Improving a minibinder against a Cupriavidus protein

The target is a carboxypeptidase regulatory-like domain-containing protein from Cupriavidus.

Target sequence: MPASWIRRVMLLALPVTVLNLASADNLTLPELPDMRESTGIVYISGGIGTEEVDRMRELAPIFNVRIRFQQESTGASLSDVKVVVLNERNERLLRLETEGPLLYMKMPPGKYLLAMAYQDTVKKQFITVRRAARSMTFTFPEHGI

Starting binder sequence: MLKYKIITFKNLEELEKYKKSPAFKALLERFSKKSSLSPIVISEDDDGYLFYRFGEGRFILFPWSDETKKWYMLSLDRDKDE

Modelled complex:
């Protein structure tokens, strides 16, 4: 019998490790707001509706930078905030527009500049990112009110 | 289509055992085949930063959470035809 028959028979066997992967797949979270990676920063933005909020809450422990955007006058949730992350060399690491009031990032420890824009208002914040998570809230005015 | 998975580990010993397991080796091989790329391994210090990158939209990371005091695996598998 050629060696190819033996390999084919062996490939049909289900190892215990396949069953372990099936158990791990049962822990797969539902479809979430788009999760992306740029320059070693993993990020997710969302929080529109209770389902997205609940999913992001479950993921929150993984992310060491957690940001909420809200309206200055009412505290209402804001979306479509333009965010740029710069390193100490003023190099752009990340550019995004938020897809809800929440932005969660897993960032390497270090010093960064967050530049955030909503309508005609720009805010800049120097941050020191550590292993421990930090939560921040940024507020923006609503024009024409 | 975007798919991601999260696995929680009781301690560092369980994480290191998983990283040596046939299951993890199969995952690495599957991601490498799907991307047609060898992984770029990015190793950070004890902060559990991104370890394995398979081009755009596919990665495996082993983050530590100071909040929960647990290690995790986070994997992202973005299928380019979905």

All structures and binding outcomes here are computational predictions, and none has been measured.

What does Glu67Asp, in a binder loop, do to the starting design? The variant is expected to be a much weaker binder. Glu67 forms a salt bridge with the target's Arg66, whereas the variant has no reliably modelled placement. Aspartate keeps the charge but is one carbon shorter, so reach may matter in this setting. The starting design is retained.

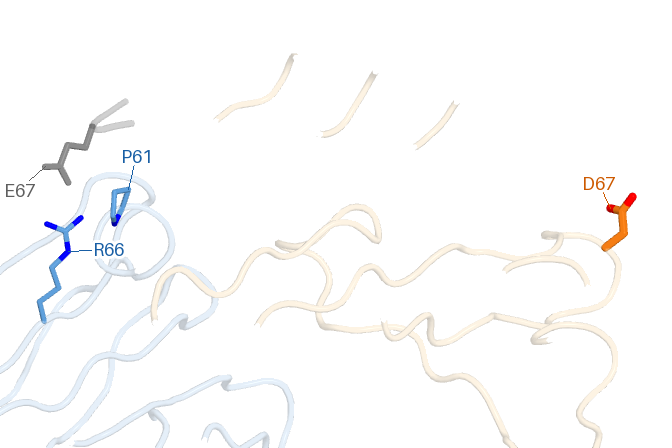
Glu67Asp near the target's Pro61 and Arg66, with the old side chain gray, the new one orange and target residues blue. Dashes in these pictures mark polar contacts in a single prediction; the discussion ignores those that don't recur across predictions.

How does Tyr49Met, in the binder's third strand, compare? The modelled interaction is about as strong as before. Tyr49 hydrogen-bonds to the backbone of the target's Gly40 and rests against Gly40, Met107 and Pro108. Methionine cannot donate that bond and instead lies against the target's Lys106, with the binder docked differently. One arrangement seems to substitute for the other, and the change is not kept.

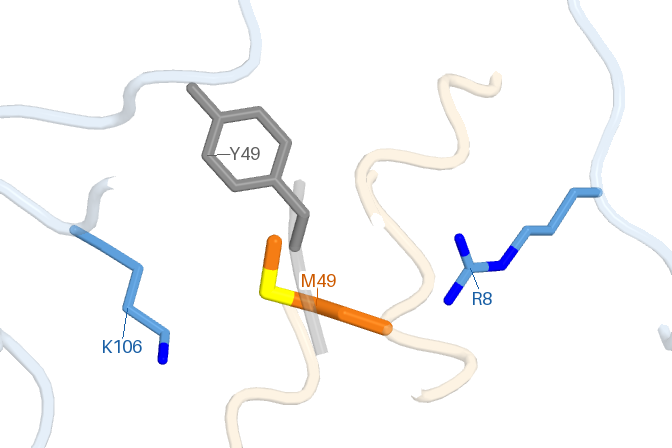
Tyr49Met with the target's Arg8 and Lys106.

What follows from Phe51Leu, in the same strand? It comes out ahead in the prediction. Phe51 has no consistent contact, while leucine meets the target's Glu37 and Gly40. The binder shifts, bringing its Leu61 against the target's Lys106, while its Tyr4, Ile7 and Tyr72 lose contacts. A compact, branched side chain may fit this surface better than a rigid ring. This becomes the best design so far.

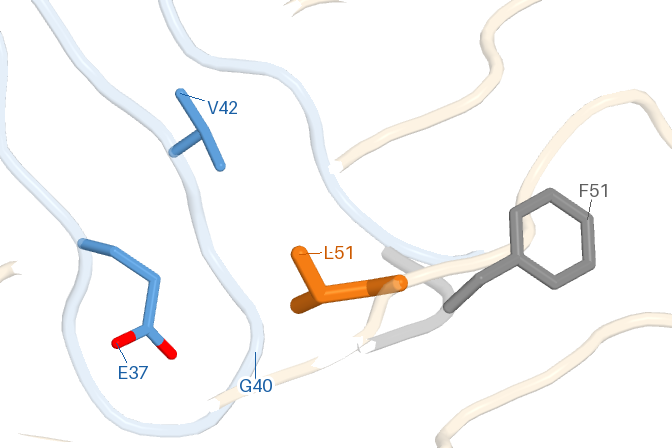
Phe51Leu with the target's Glu37, Gly40 and Val42.

With Leu51 in place, how does Glu16Lys/Tyr49Met fare? The modelled interaction gets weaker. Position 16, in the binder's first helix, stays clear of the target with either charge. The binder docks differently, and Met49 replaces neither the tyrosine's hydrogen bond to the target's Gly40 nor its contacts with Lys106, Met107 and Pro108. That loss may contribute, but the changes cannot be separated, and both are dropped.

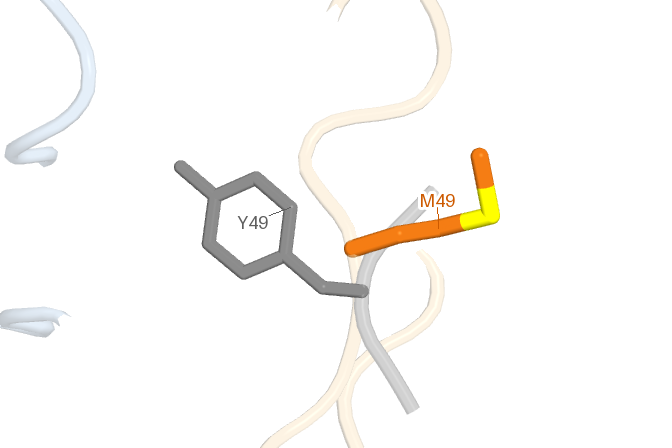
Tyr49Met, with no target residue near enough to be drawn.

What is the effect of Lys19Thr/Pro22Trp/Leu61His? The variant falls far behind in the prediction, and its position on the target is uncertain. The binder's Lys19 and Pro22 are helix residues without lasting target contacts, but its Leu61, in the fourth strand, nestles against the target's Val42 and Lys106. A polar ring could suit that spot poorly, though the helix changes might equally be responsible. None is kept.

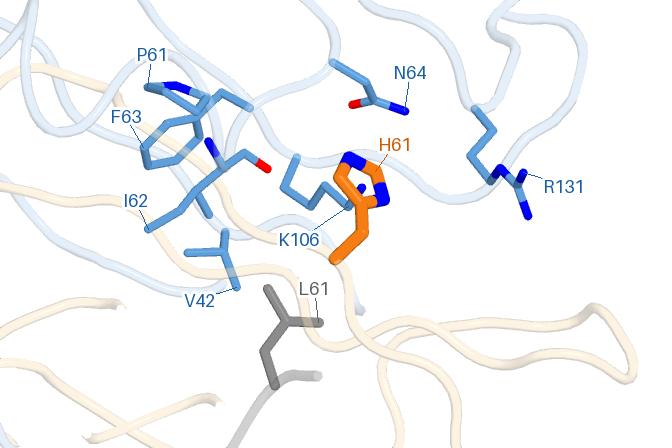
Leu61His among target residues including Val42, Ile62 and Lys106.

What about Glu14Leu, in the binder's first helix? A much weaker binder is expected, with no dependable docking arrangement. Glu14 only grazes the target's Leu21, so the contacts do not explain an effect this large from trading a charge for a hydrophobic group. Glutamate stays.

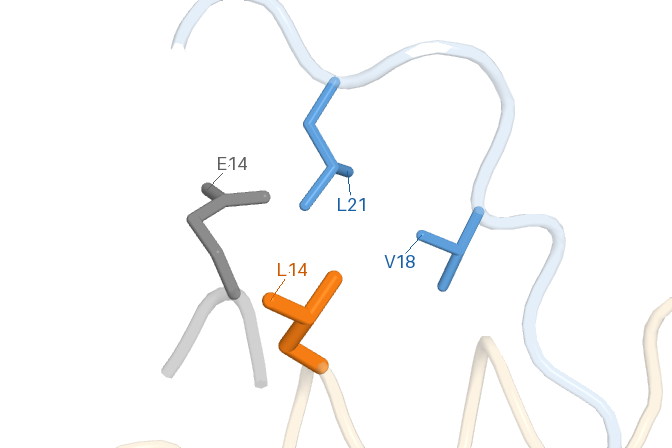
Glu14Leu near the target's Val18 and Leu21.

How does Glu67Asp behave in the design carrying Leu51? The modelled interaction again gets much weaker. Glu67 still pairs with the target's Arg66 in the best design so far, and shortening it again leaves the complex without a trustworthy arrangement. Leu51 alone does not make this change tolerable, and it is set aside.

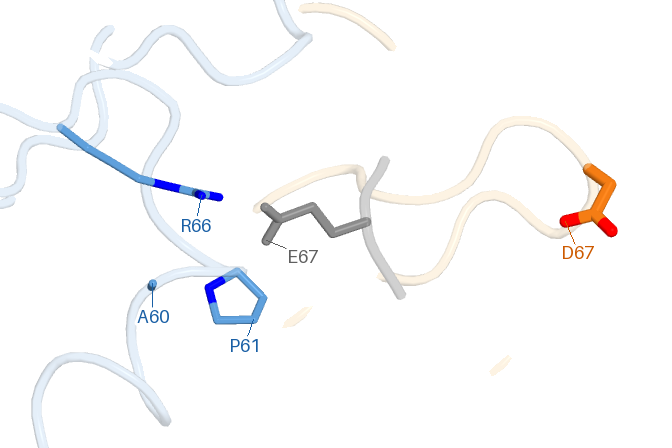
Glu67Asp near the target's Ala60, Pro61 and Arg66.

Where does Glu14Leu/Ser21Asp/Leu74Phe leave the design? It comes out far behind in the prediction, and no reliable complex emerges. The binder's Ser21 is a loop residue without regular target contact, while Leu74, in its fifth strand, lies against the target's Met35. Phenylalanine might crowd that contact, but Glu14Leu alone already produces a similar drop, so little can be learned about the other changes. All are discarded.

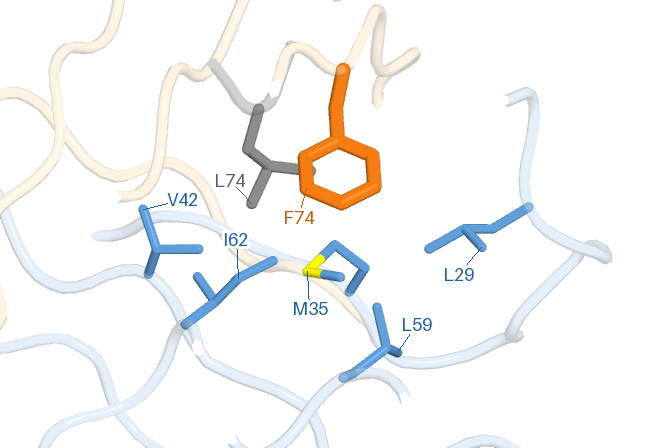
Leu74Phe among target residues including Met35, Leu59 and Ile62.

What does Ser21Asn, in the loop between the binder's first two helices, bring? The variant is expected to bind much more weakly and cannot be placed with confidence. With no stable target contact at Ser21, the interface offers no explanation. The larger amide might disturb the binder's own loop, but that is conjecture. Serine stays.

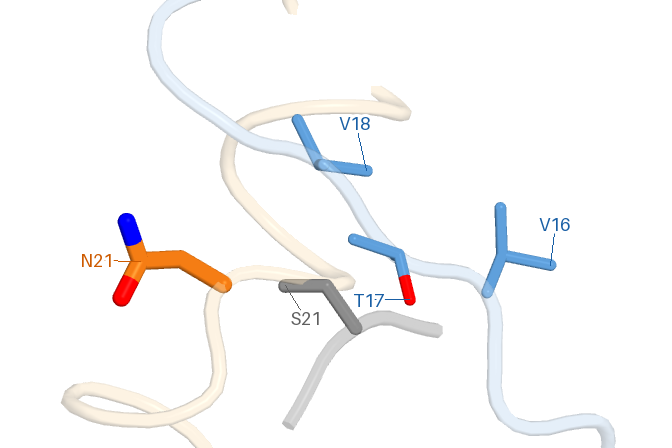
Ser21Asn near the target's Val16, Thr17 and Val18.

How does the design respond to Tyr18Leu, in its first helix? The modelled interaction gets much weaker, and the docking becomes uncertain. Tyr18 has no persistent target contact to lose. Its aromatic ring may help support the binder's fold, though the contacts cannot show this. Tyrosine is retained.

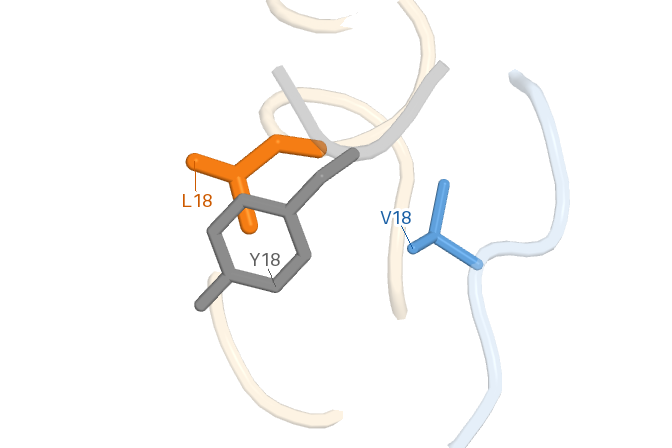
Tyr18Leu near the target's Val18.

What comes of Glu16Lys/Lys17Met/Leu51Gly? A much weaker binder is expected. The binder's helix positions 16 and 17 remain off the interface, while Gly51 gives up leucine's contacts with the target's Glu37 and Gly40. As the binder shifts, its Tyr49 loses the hydrogen bond to Gly40, and other contacts are exchanged. Removing the side chain plausibly leaves a gap and loosens the strand, although that change is not isolated. The variant is dropped.

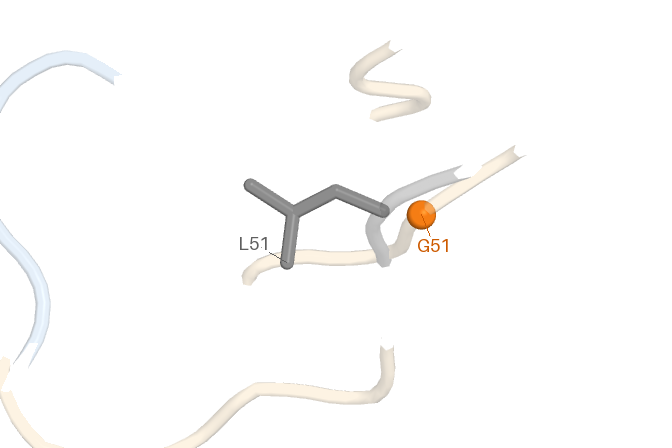
Leu51Gly, with no target residue within drawing range.

How does Ser38Tyr/Phe59Tyr turn out? It lands far behind in the prediction, with no credible placement on the target. The binder's loop residue Ser38 makes no sustained contact, whereas Phe59, in its fourth strand, sits against the target's Met35, Glu37 and Val42. An added hydroxyl could be hard to bury there, but the bulky new loop residue may also matter. Neither change is kept.

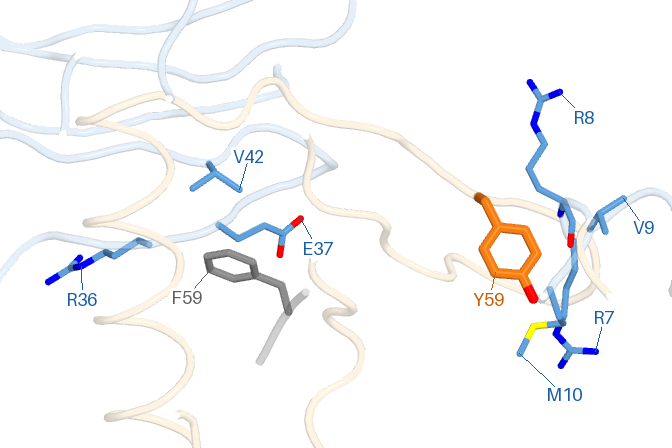
Phe59Tyr among target residues including Arg36, Glu37 and Val42.

What happens with Ile6Met, in the binder's first strand? Predicted binding is essentially unchanged. Ile6 presses against the target's Ile62, which methionine only brushes, but the binder's Tyr72 and Leu74 now reach that residue. These hydrophobic neighbours may make up the difference. Isoleucine stays.

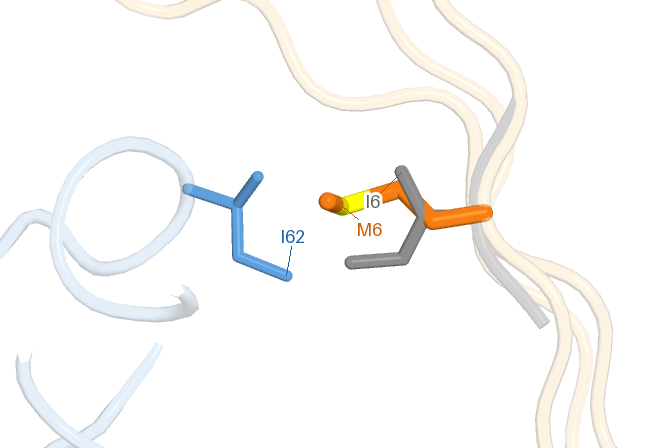
Ile6Met beside the target's Ile62.

What does Tyr49Trp do to the best design so far? The modelled interaction gets weaker. Tryptophan touches the target's Gly40 and Pro108 but loses tyrosine's hydrogen bond and its contacts with Lys106 and Met107. The binder shifts, and its Leu61 and Pro63 also leave Lys106, although its Tyr72 gains the target's Ile62. The larger ring may prevent close seating around Lys106, and it is not adopted.

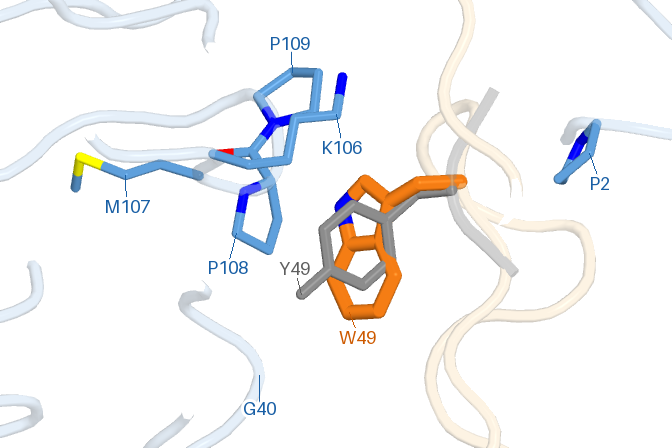
Tyr49Trp with target residues including Gly40, Lys106 and Pro108.

How does Ile42Asp/Arg53Lys, in the binder's second and third strands, compare? It comes out behind in the prediction. Position 42 goes from skimming the target's Gly40 to skimming Thr39. Arg53 forms a salt bridge with the target's Glu37, whereas lysine hydrogen-bonds to Thr39 instead. Several other contacts are traded as the binder shifts, and its Tyr49 loses the bond to Gly40. Arginine's longer reach may suit Glu37, but either change could be responsible, and both are dropped.

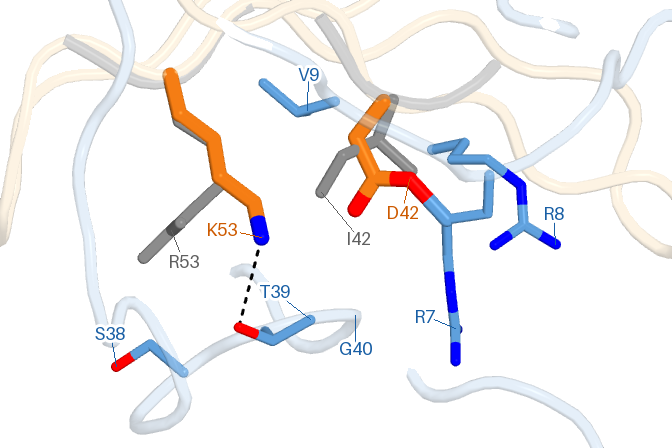
Ile42Asp/Arg53Lys with target residues including Ser38, Thr39 and Gly40.

What happens when Tyr49Met/Glu67Asp are made together? The variant is expected to be a stronger binder. Met49 lacks the hydrogen bond to the target's Gly40 but preserves the contacts with Lys106, Met107 and Pro108. Asp67 maintains the salt bridge to the target's Arg66 and also touches Pro61, while the binder's Ile6 leaves Ile62. Neither change helped in earlier variants, so flexible methionine may permit a shift that puts the shorter acid within reach of its partner. The pair joins Leu51 in the best design so far.

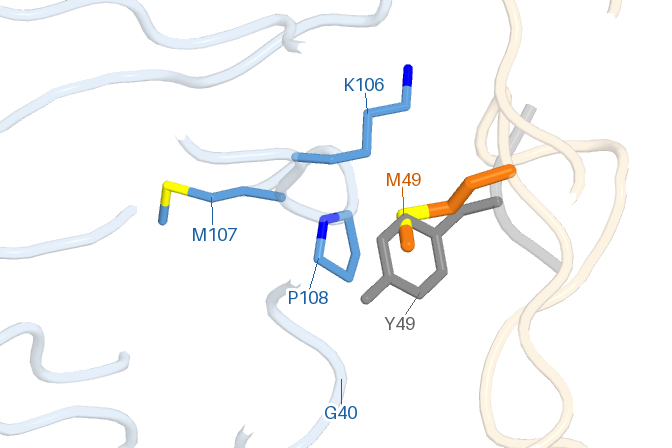
Tyr49Met with the target's Gly40, Lys106, Met107 and Pro108.

What is the result of Leu37Ala/Glu44Ser/Pro63Ala? The modelled interaction gets stronger. The binder's loop position 37 stays off the interface, and Ser44, in its second strand, makes a faint new contact with the target's Pro109. In the fourth strand, Ala63 keeps proline's contact with the target's Lys106 but leaves Ile62. The binder shifts so that its Ile6 meets the target's Leu59 and Ile62, and its Tyr72 meets Pro61. Smaller side chains and a less constrained strand may allow closer seating, but no single change can take the credit. All three are carried forward.

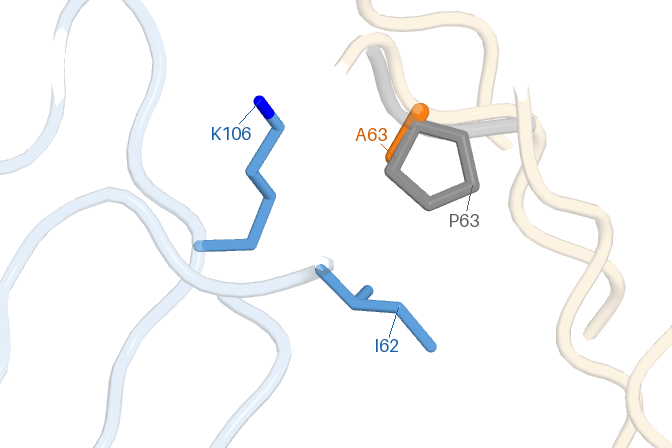
Pro63Ala with the target's Ile62 and Lys106.

How does Ala23Glu/Ser38Pro fare? It comes out about level in the prediction. Neither binder position, in the second helix and a loop respectively, holds a target contact before or after. A shift separates the binder's Ile6 from the target's Leu59 and its Leu74 from Ile62, at no evident cost. The changes are not kept.

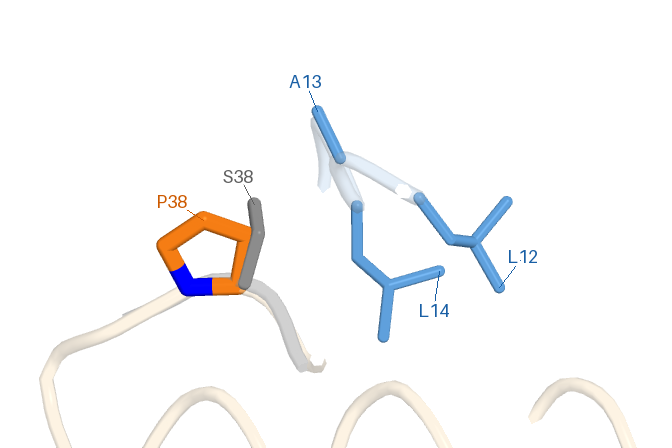
Ser38Pro near the target's Leu12, Ala13 and Leu14.

The best design overall carries Leu37Ala/Glu44Ser/Tyr49Met/Phe51Leu/Pro63Ala/Glu67Asp. It is expected to be a much stronger binder than the starting design, and its interface is modelled with confidence.

Final binder sequence: MLKYKIITFKNLEELEKYKKSPAFKALLERFSKKSSASPIVISSDDDGMLLYRFGEGRFILFAWSDDTKKWYMLSLDRDKDE

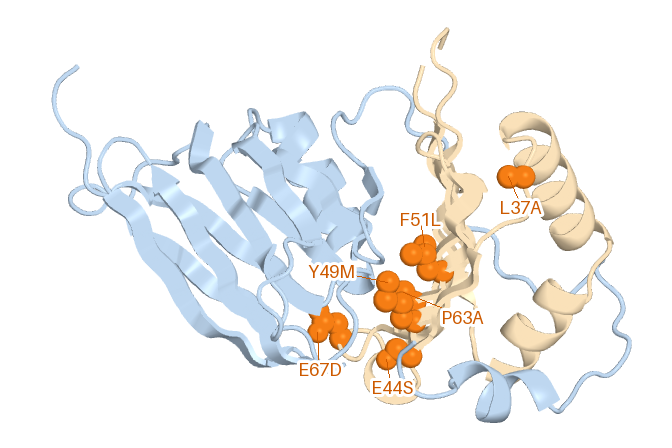
The whole final complex, with the target pale blue, the binder pale orange and side chains that differ from the start as orange spheres.

For this target, the predictions favor a largely hydrophobic sheet face. The binder's Leu51 and Phe59 cover the target's Glu37 and Val42, and its Met49, Leu61 and Ala63 gather around the target's Lys106, whose long carbon chain can support nonpolar contact. The binder's Ile6, Tyr72 and Leu74 meet the target's Ile62, while its Leu74 and Leu76 cover Met35. The clearest single preference is for leucine at binder position 51.

Around that face, the predictions favor matched charges: binder Arg53 with target Glu37, binder Asp66 with target Arg131, and binder Asp67 with target Arg66. Aspartate at 67 is favored only alongside Met49. The binder's Trp64, Ser65 and Arg78 add hydrogen bonds involving the target's Lys106, Pro61 and Met35, although these positions were never varied.

The predictions argue against tryptophan at binder position 49, Glu67Asp alone, and Glu14Leu, Tyr18Leu or Ser21Asn, even though those three sites have little or no target contact. Glycine at 51, lysine at 53, tyrosine at 59 and histidine at 61 appear only in combinations that come out behind, so the case for avoiding them is less certain.